The target is a DivIVA domain-containing protein, possibly just one domain of it: MATDRPVAVLPPAPDGGRRVRIGGRFVGIAYRPLDVVAFVQEAGLQDWDEMDVVQSALIDWQGGGPETWEA

The starting design is a 75-residue minibinder: SRAERARRRYYAIRRKYSELAVAAAAREDEKAFKEVVKEAEKEIKKDPDLRGKFEILYEKLKSMFEFVIKMKRAA

Predicted starting complex, target first:
């Protein structure tokens, strides 16, 4: 599925985390929205917080929104 | 409350114009981005409870636009 969004948060995995890709590159596993914040800040968007991430048009939340962390 | 309703309106506006800004950035279309900013300003200024929020919104839209272009060029 094509998307203009540079950040993808994949569906929750059985191990309890969500893989995160930025610019097509795997950057880590998030266990909560704050982890996604940290990944996005490291990628260059330093002034973002959890509210920005959960409401951001930059993020393709696959298989469940920012409130979903269980497979 | 009045403050809570204003916050909801602000984030609704931000969501709408963030989507448009990201789409403009994906095309690297600075003209389209300037139009997005202009329309966002008009919508914010219609609501007296959102006074002063345009500058905050502009910085977020600009950051998003630049980030998308950066990620496209890094790919």
């Amino acid at each position: 599925m094509a998307t203009d969004r540079p950040v993808a948060v994949l569906p929750p995995a059985p191990d309890g985390g969500r893989r995160v890709r930025i610019g097509g590159r795997f950057v880590g596993i998030a266990y909560r929205p704050l982890d996604v914040v940290a990944f996005v800040q490291e990628a260059g968007l330093q002034d973002w917080d959890e509210m920005d991430v959960v409401q951001s048009a930059l993020i393709d939340w696959q298989g469940g929104g920012p409130e979903t962390w269980e497979a | 409350s009045r403050a809570e309703r204003a916050r909801r309106r602000y984030y609704a506006i931000r969501r709408k114009y963030s989507e448009l800004a990201v789409a403009a950035a994906a095309r690297e279309d600075e003209k389209a981005f300037k139009e997005v900013v202009k329309e966002a300003e008009k919508e914010i200024k219609k609501d007296p409870d959102l006074r002063g929020k345009f500058e905050i919104l502009y910085e977020k839209l600009k950051s998003m636009f630049e980030f998308v272009i950066k990620m496209k060029r890094a790919a």

The site consists largely of target loops, where hydrophobic side chains lie among acidic and polar ones. From binder helix 3, M64, F67, V68 and M71 cover a patch that includes target P6, I22, L45, W48 and L58. Binder helix 1 runs past target M51, Q55, A57 and D4, while binder R14 and K60 both form salt bridges with target D52.

Nothing here is measured: every structure and outcome comes from a structure prediction model. Each candidate carries edits to the template, the best binder so far.

## Candidate 1: S18K, K70E

Binder S18, in helix 1, grazes target A57, and K70, in helix 3, hydrogen-bonds to the backbone of target A43. Editing both is predicted to diminish binding, so the template stays. The candidate cannot be placed reliably on the target, leaving the cause open.

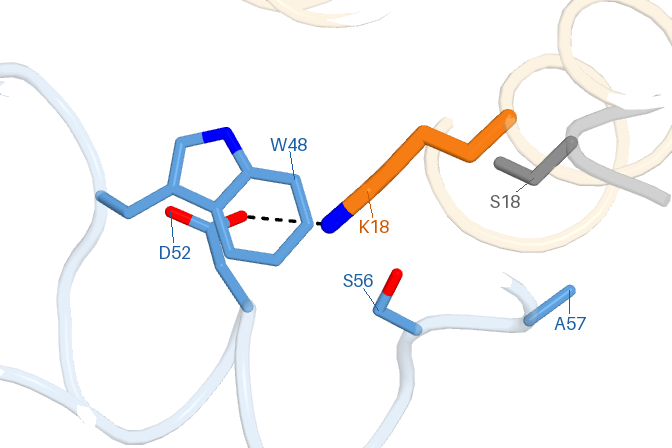
S18K near target S56 and A57, with the old side chain gray, the new one orange and target residues blue. Dashes in these pictures mark polar contacts in a single prediction; the description keeps to bonds found in a majority of the models.

## Candidate 2: S63F

Binder S63, in helix 3, lightly touches target L45 and D47. Phenylalanine here is expected to hurt and is dropped. No dependable binding arrangement emerges, but a rigid, nonpolar ring may fit poorly beside this partly acidic loop.

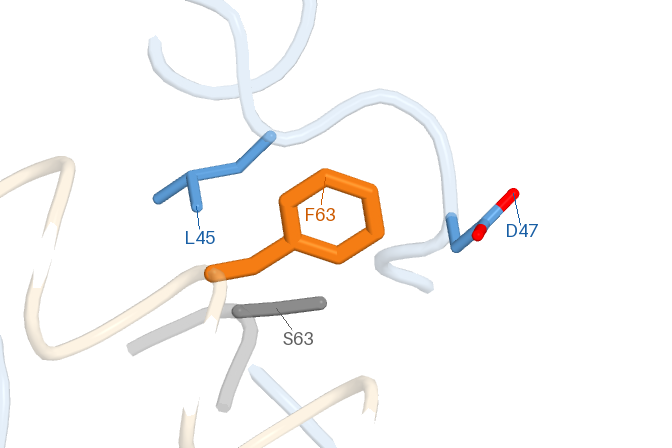
S63F beside target L45 and D47.

## Candidate 3: A26K, M64L, F67L

Binder A26 rests against target D4, M64 against target W48 and L58, and F67 against target P6, A43, G44, L45 and L58. The result is a predicted loss, with the binder's position uncertain. Removing the broad F67 ring is a plausible cause, though the edits cannot be separated.

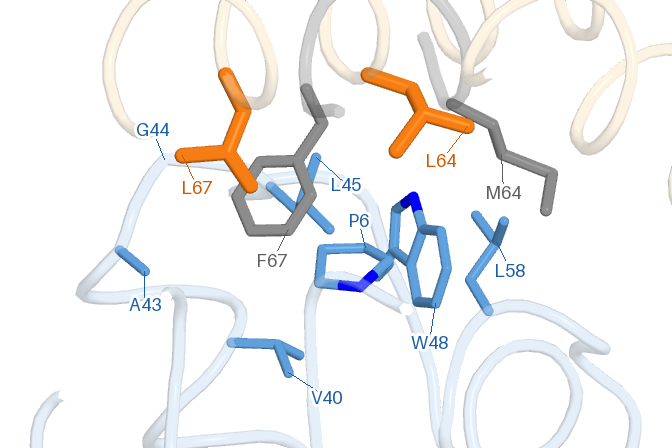
F67L and M64L among target P6, L45, W48 and L58.

## Candidate 4: Y11I, E19R, K60T

Binder Y11 lies against target M51 and Q55, and E19 skims target R5 and A57. Binder K60 pairs with target D52 and hydrogen-bonds to the D47 backbone. This candidate is predicted to bind worse. Its contacts are unresolved, but threonine lacks lysine's reach and charge, and arginine could repel target R5.

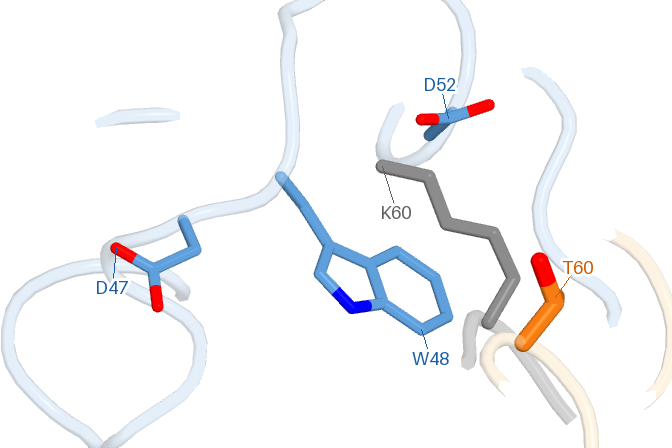
K60T near target D47, W48 and D52.

## Candidate 5: M64E

Binder M64 sits against target W48 and L58. Glutamate brings a large predicted gain, and this candidate becomes the template.

E64 keeps both contacts and adds a hydrogen bond to target S56. Binder S18 also gains hydrogen bonds to target S56 and the A57 backbone, while binder M71 leaves target I22. Glutamate probably suits this boundary because its methylene groups pack while its tip reaches a polar partner.

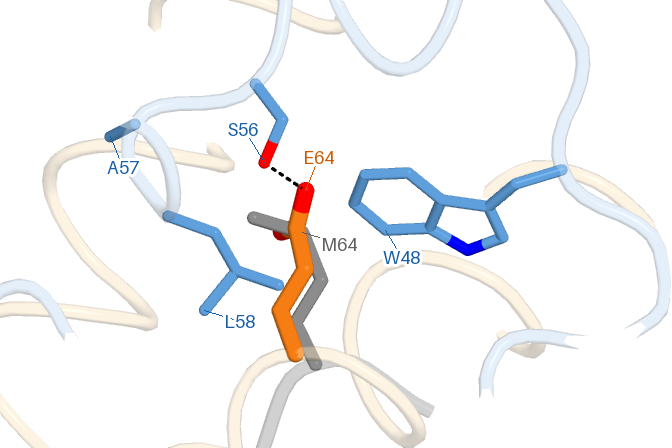
M64E among target W48, S56, A57 and L58.

## Candidate 6: R15N, V22M, F67T

In the new template, binder R15 hydrogen-bonds to target Q55, V22 contacts target A57 and L58, and F67 nestles among target P6, I22, A43, L45 and L58. The edits are predicted to diminish binding sharply. No trustworthy complex is available to inspect, although threonine is probably too small and polar to replace the ring.

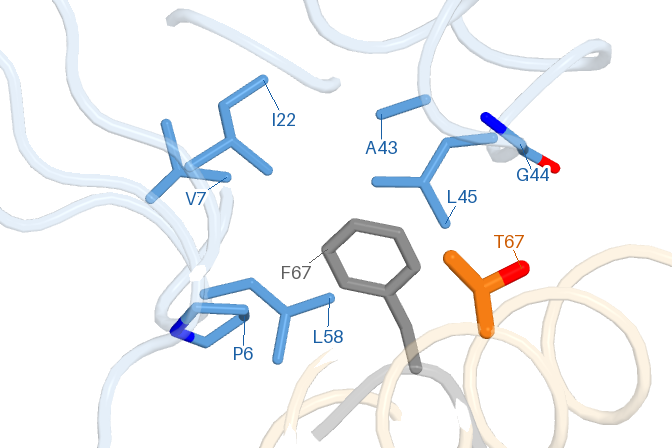
F67T among target P6, I22, A43, L45 and L58.

## Candidate 7: R15H, K70M

Binder R15, in helix 1, both packs against and hydrogen-bonds to target Q55, while K70 now only brushes target A43. The pair is predicted to boost binding, and both edits enter the template.

H15 keeps the packing and bonds to the backbone of target Q55, and binder S18 settles against target S56. M70 remains peripheral. The compact histidine may seat helix 1 more snugly, but neither edit is tested alone.

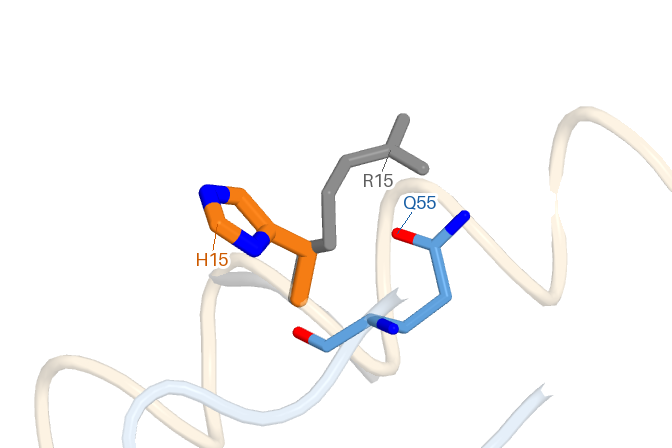
R15H beside target Q55.

## Candidate 8: Y11M, H15R, S18G

Binder Y11 covers target M51 and Q55, H15 bonds to the target Q55 backbone, and S18 bonds to target S56 and the A57 backbone. A large predicted loss follows. M11 retains only target Q55, glycine forfeits both serine bonds, and R15 approaches the like-charged target R5. Binder K60 also loses its bond to target D47. Missing bonds and repulsion probably act together.

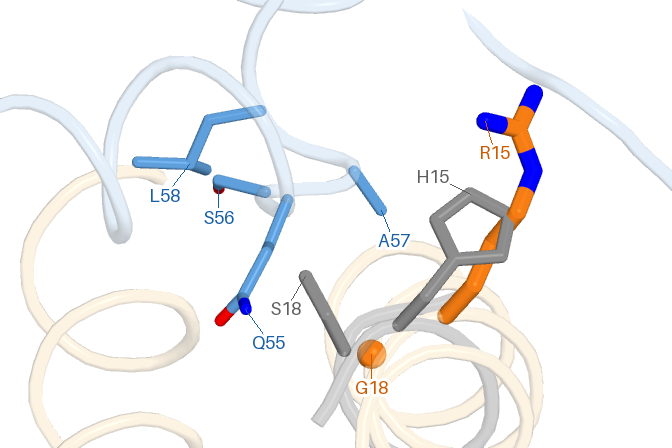
H15R and S18G near target Q55, S56 and A57.

## Candidate 9: R14V, E64D, F67Q

Binder R14 pairs with target D52, E64 engages target W48, S56 and L58, and F67 fills the hydrophobic patch. These edits are predicted to destabilize the complex greatly. The docking is too uncertain to interpret, but aspartate may fall short of target S56, and glutamine is a poor match for a nonpolar surface.

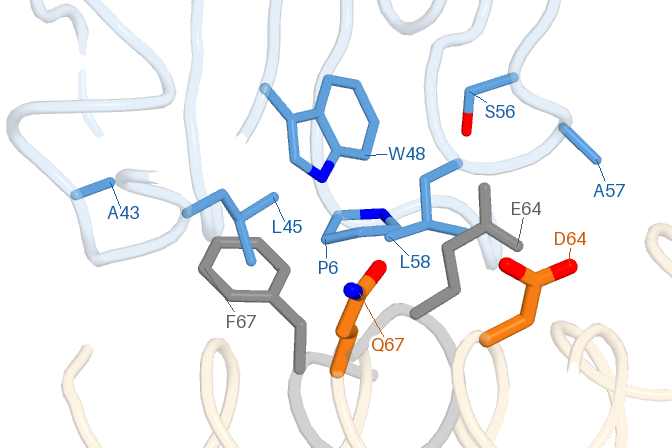
F67Q and E64D near target P6, W48, S56 and L58.

## Candidate 10: R14K, K60L

Binder R14 and K60 share target D52, and K60 also bonds to the target D47 backbone. Changing both is expected to hurt badly, and no clear placement results. Since position 14 stays positive, losing the charged tip of K60 is the likelier explanation.

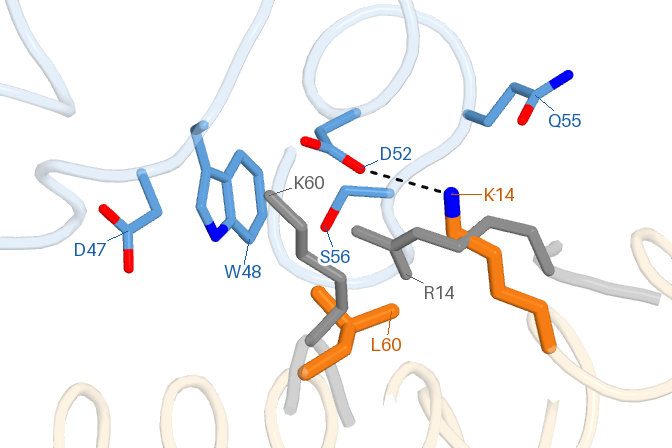
R14K and K60L around target D47, W48 and D52.

## Candidate 11: R14F, H15R

Binder R14 makes its salt bridge with target D52, and neighbouring H15 holds target Q55. Predicted binding is essentially unchanged, so the template stays.

F14 lies across target D52, Q55 and S56, and binder K60 gains contact with target W48. However, R15 hardly reaches target Q55, and binder S18 lets go of target S56. New packing may offset the lost polar contacts.

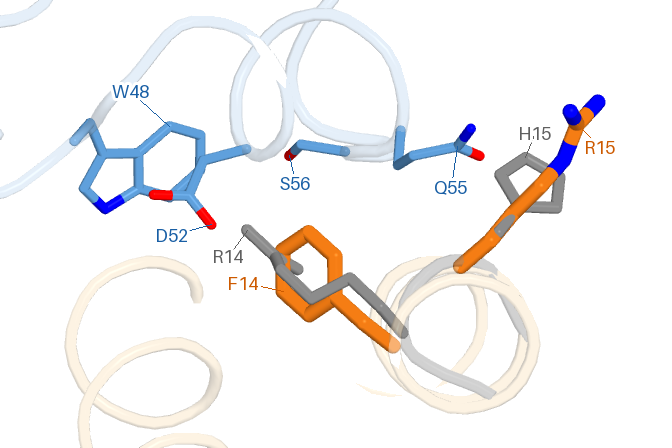
R14F and H15R beside target D52, Q55 and S56.

## Candidate 12: H15N, K60A, S63T

Binder H15 holds target Q55, K60 links target D47 and D52, and S63 grazes target L45 and W48. The candidate is predicted to bind far worse. N15 keeps the backbone bond without the packing, T63 changes little, and A60 makes no lasting contact. Binder S18 loses both hydrogen bonds too, suggesting a looser hold by both helices.

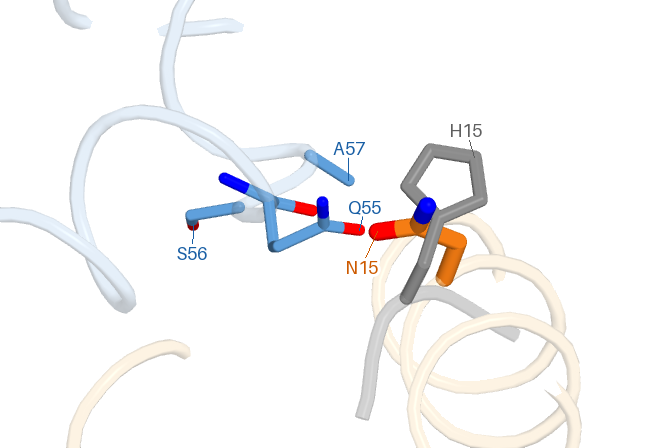
H15N near target Q55, S56 and A57.

## Candidate 13: Y11F, R14P, K60L

Binder Y11 rests on target M51 and Q55, while R14 and K60 pair with target D52. The predicted loss is large. F11 preserves its packing, P14 touches target Q55, and L60 meets target W48, D52 and Q55. Yet both salt bridges vanish, and proline may distort helix 1, consistent with binder V22 and A26 losing contacts.

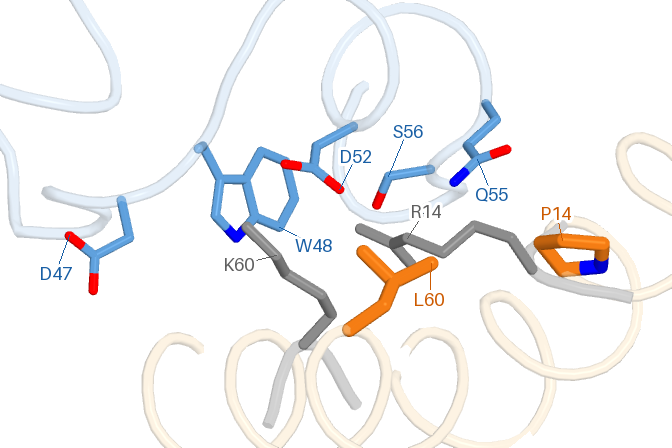
K60L and R14P near target W48, D52 and Q55.

## Candidate 14: S63Q

Binder S63 makes only glancing contact with target L45 and W48. Glutamine leaves predicted binding about level and is not adopted here. Q63 hydrogen-bonds to target D47 and W48, but such bonds may merely replace those made with water.

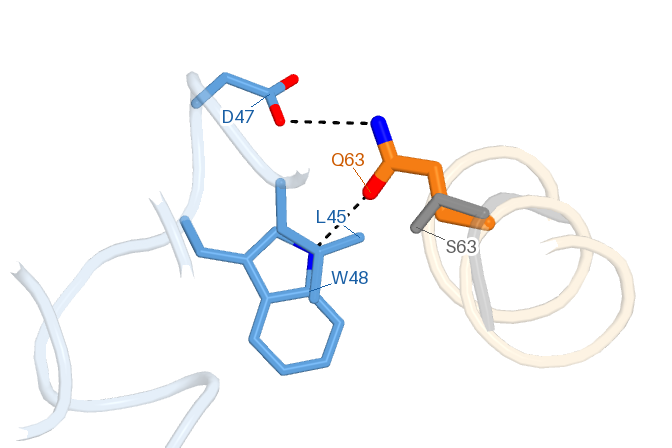
S63Q beside target L45, D47 and W48.

## Candidate 15: E19G, K60L, S63R

Binder E19 leans on target A57, K60 bridges target D47 and D52, and S63 skims target L45 and W48. Together the edits are predicted to destabilize the complex severely. The new contacts cannot be read with confidence, though replacement of K60 again accompanies a loss, and glycine may weaken helix 1.

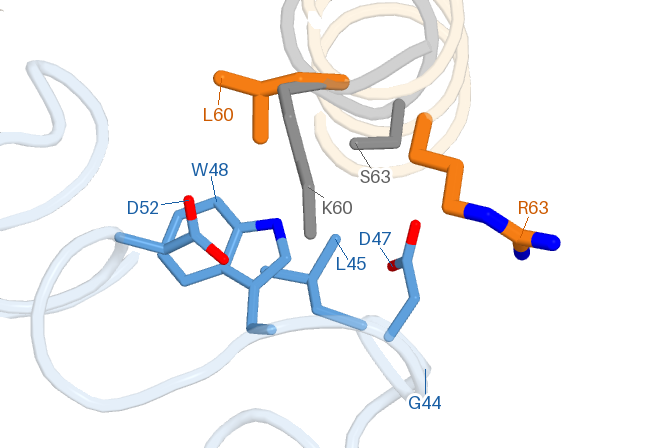
K60L and S63R near target L45, D47, W48 and D52.

## Candidate 16: R14F, A25G, S63Q

Binder R14 pairs with target D52, A25 in helix 1 has no steady partner, and S63 brushes target L45 and W48. The combination is expected to help, and all three edits join the template.

F14 covers target D52, Q55 and S56, Q63 hydrogen-bonds to target W48 and the Q46 backbone, and G25 remains without a partner. Binder Y11 gains a hydrogen bond to target D49 and binder E19 a salt bridge to target R5, although binder S18 releases target S56. R14F and S63Q each appear in an earlier neutral candidate, so the benefit may reflect a joint adjustment of the fit, possibly involving A25G.

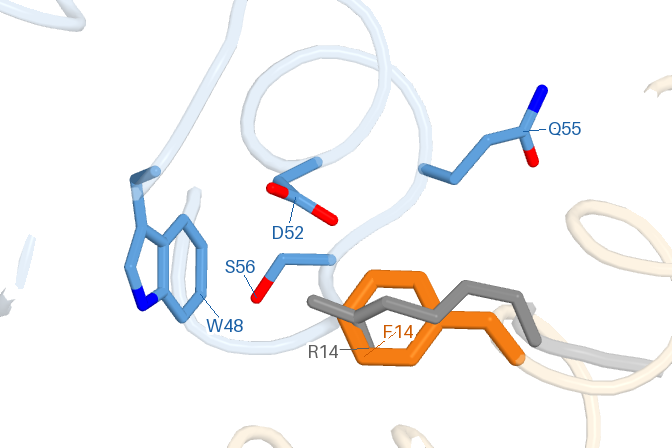
R14F against target D52, Q55 and S56.

## Candidate 17: F14N, E64F

Binder F14 spans target D52, Q55 and S56, while E64 contacts target W48 and L58 and bonds to S56. This candidate is predicted to bind much worse and is set aside. Its orientation is uncertain, but asparagine offers less packing surface, and phenylalanine cannot supply glutamate's hydrogen bond.

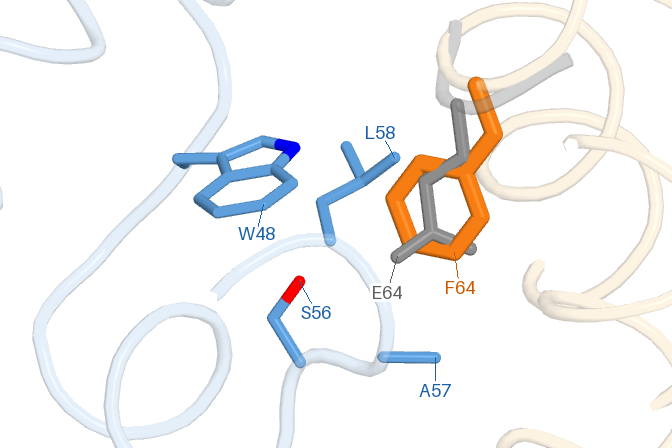
E64F among target W48, S56, A57 and L58.

## The final design

Candidate 16 is the best overall and is predicted to bind far better than the start. It carries R14F, R15H, A25G, S63Q, M64E and K70M: SRAERARRRYYAIFHKYSELAVAAGAREDEKAFKEVVKEAEKEIKKDPDLRGKFEILYEKLKQEFEFVIMMKRAA

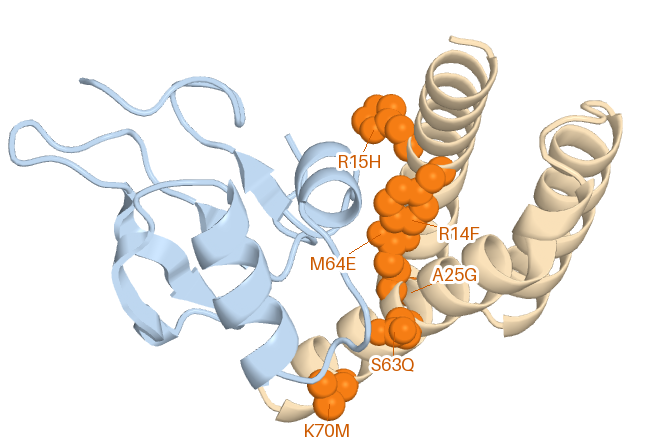
The final complex, with the target pale blue, the binder pale orange and side chains that differ from the start as orange spheres.

On binder helix 3, the predictions most clearly favor glutamate at 64, which packs against target W48 and L58 while bonding to S56. They also favor lysine at 60 for target D52 and the D47 backbone, and phenylalanine at 67, supported by V68 and M71, for the hydrophobic patch. Every replacement of K60 or F67 accompanies a predicted loss, though always alongside other edits. Position 63 accepts serine or glutamine better than phenylalanine.

On binder helix 1, the favored set is aromatic rings at 11 and 14 over target D52 and Q55, histidine at 15 and serine at 18 for backbone hydrogen bonds, glutamate at 19 facing target R5, and valine at 22 against target A57 and L58. The predictions argue against leaving target D52 without a positive partner, shrinking binder F67, or placing proline at binder position 14 or glycine at 18 or 19.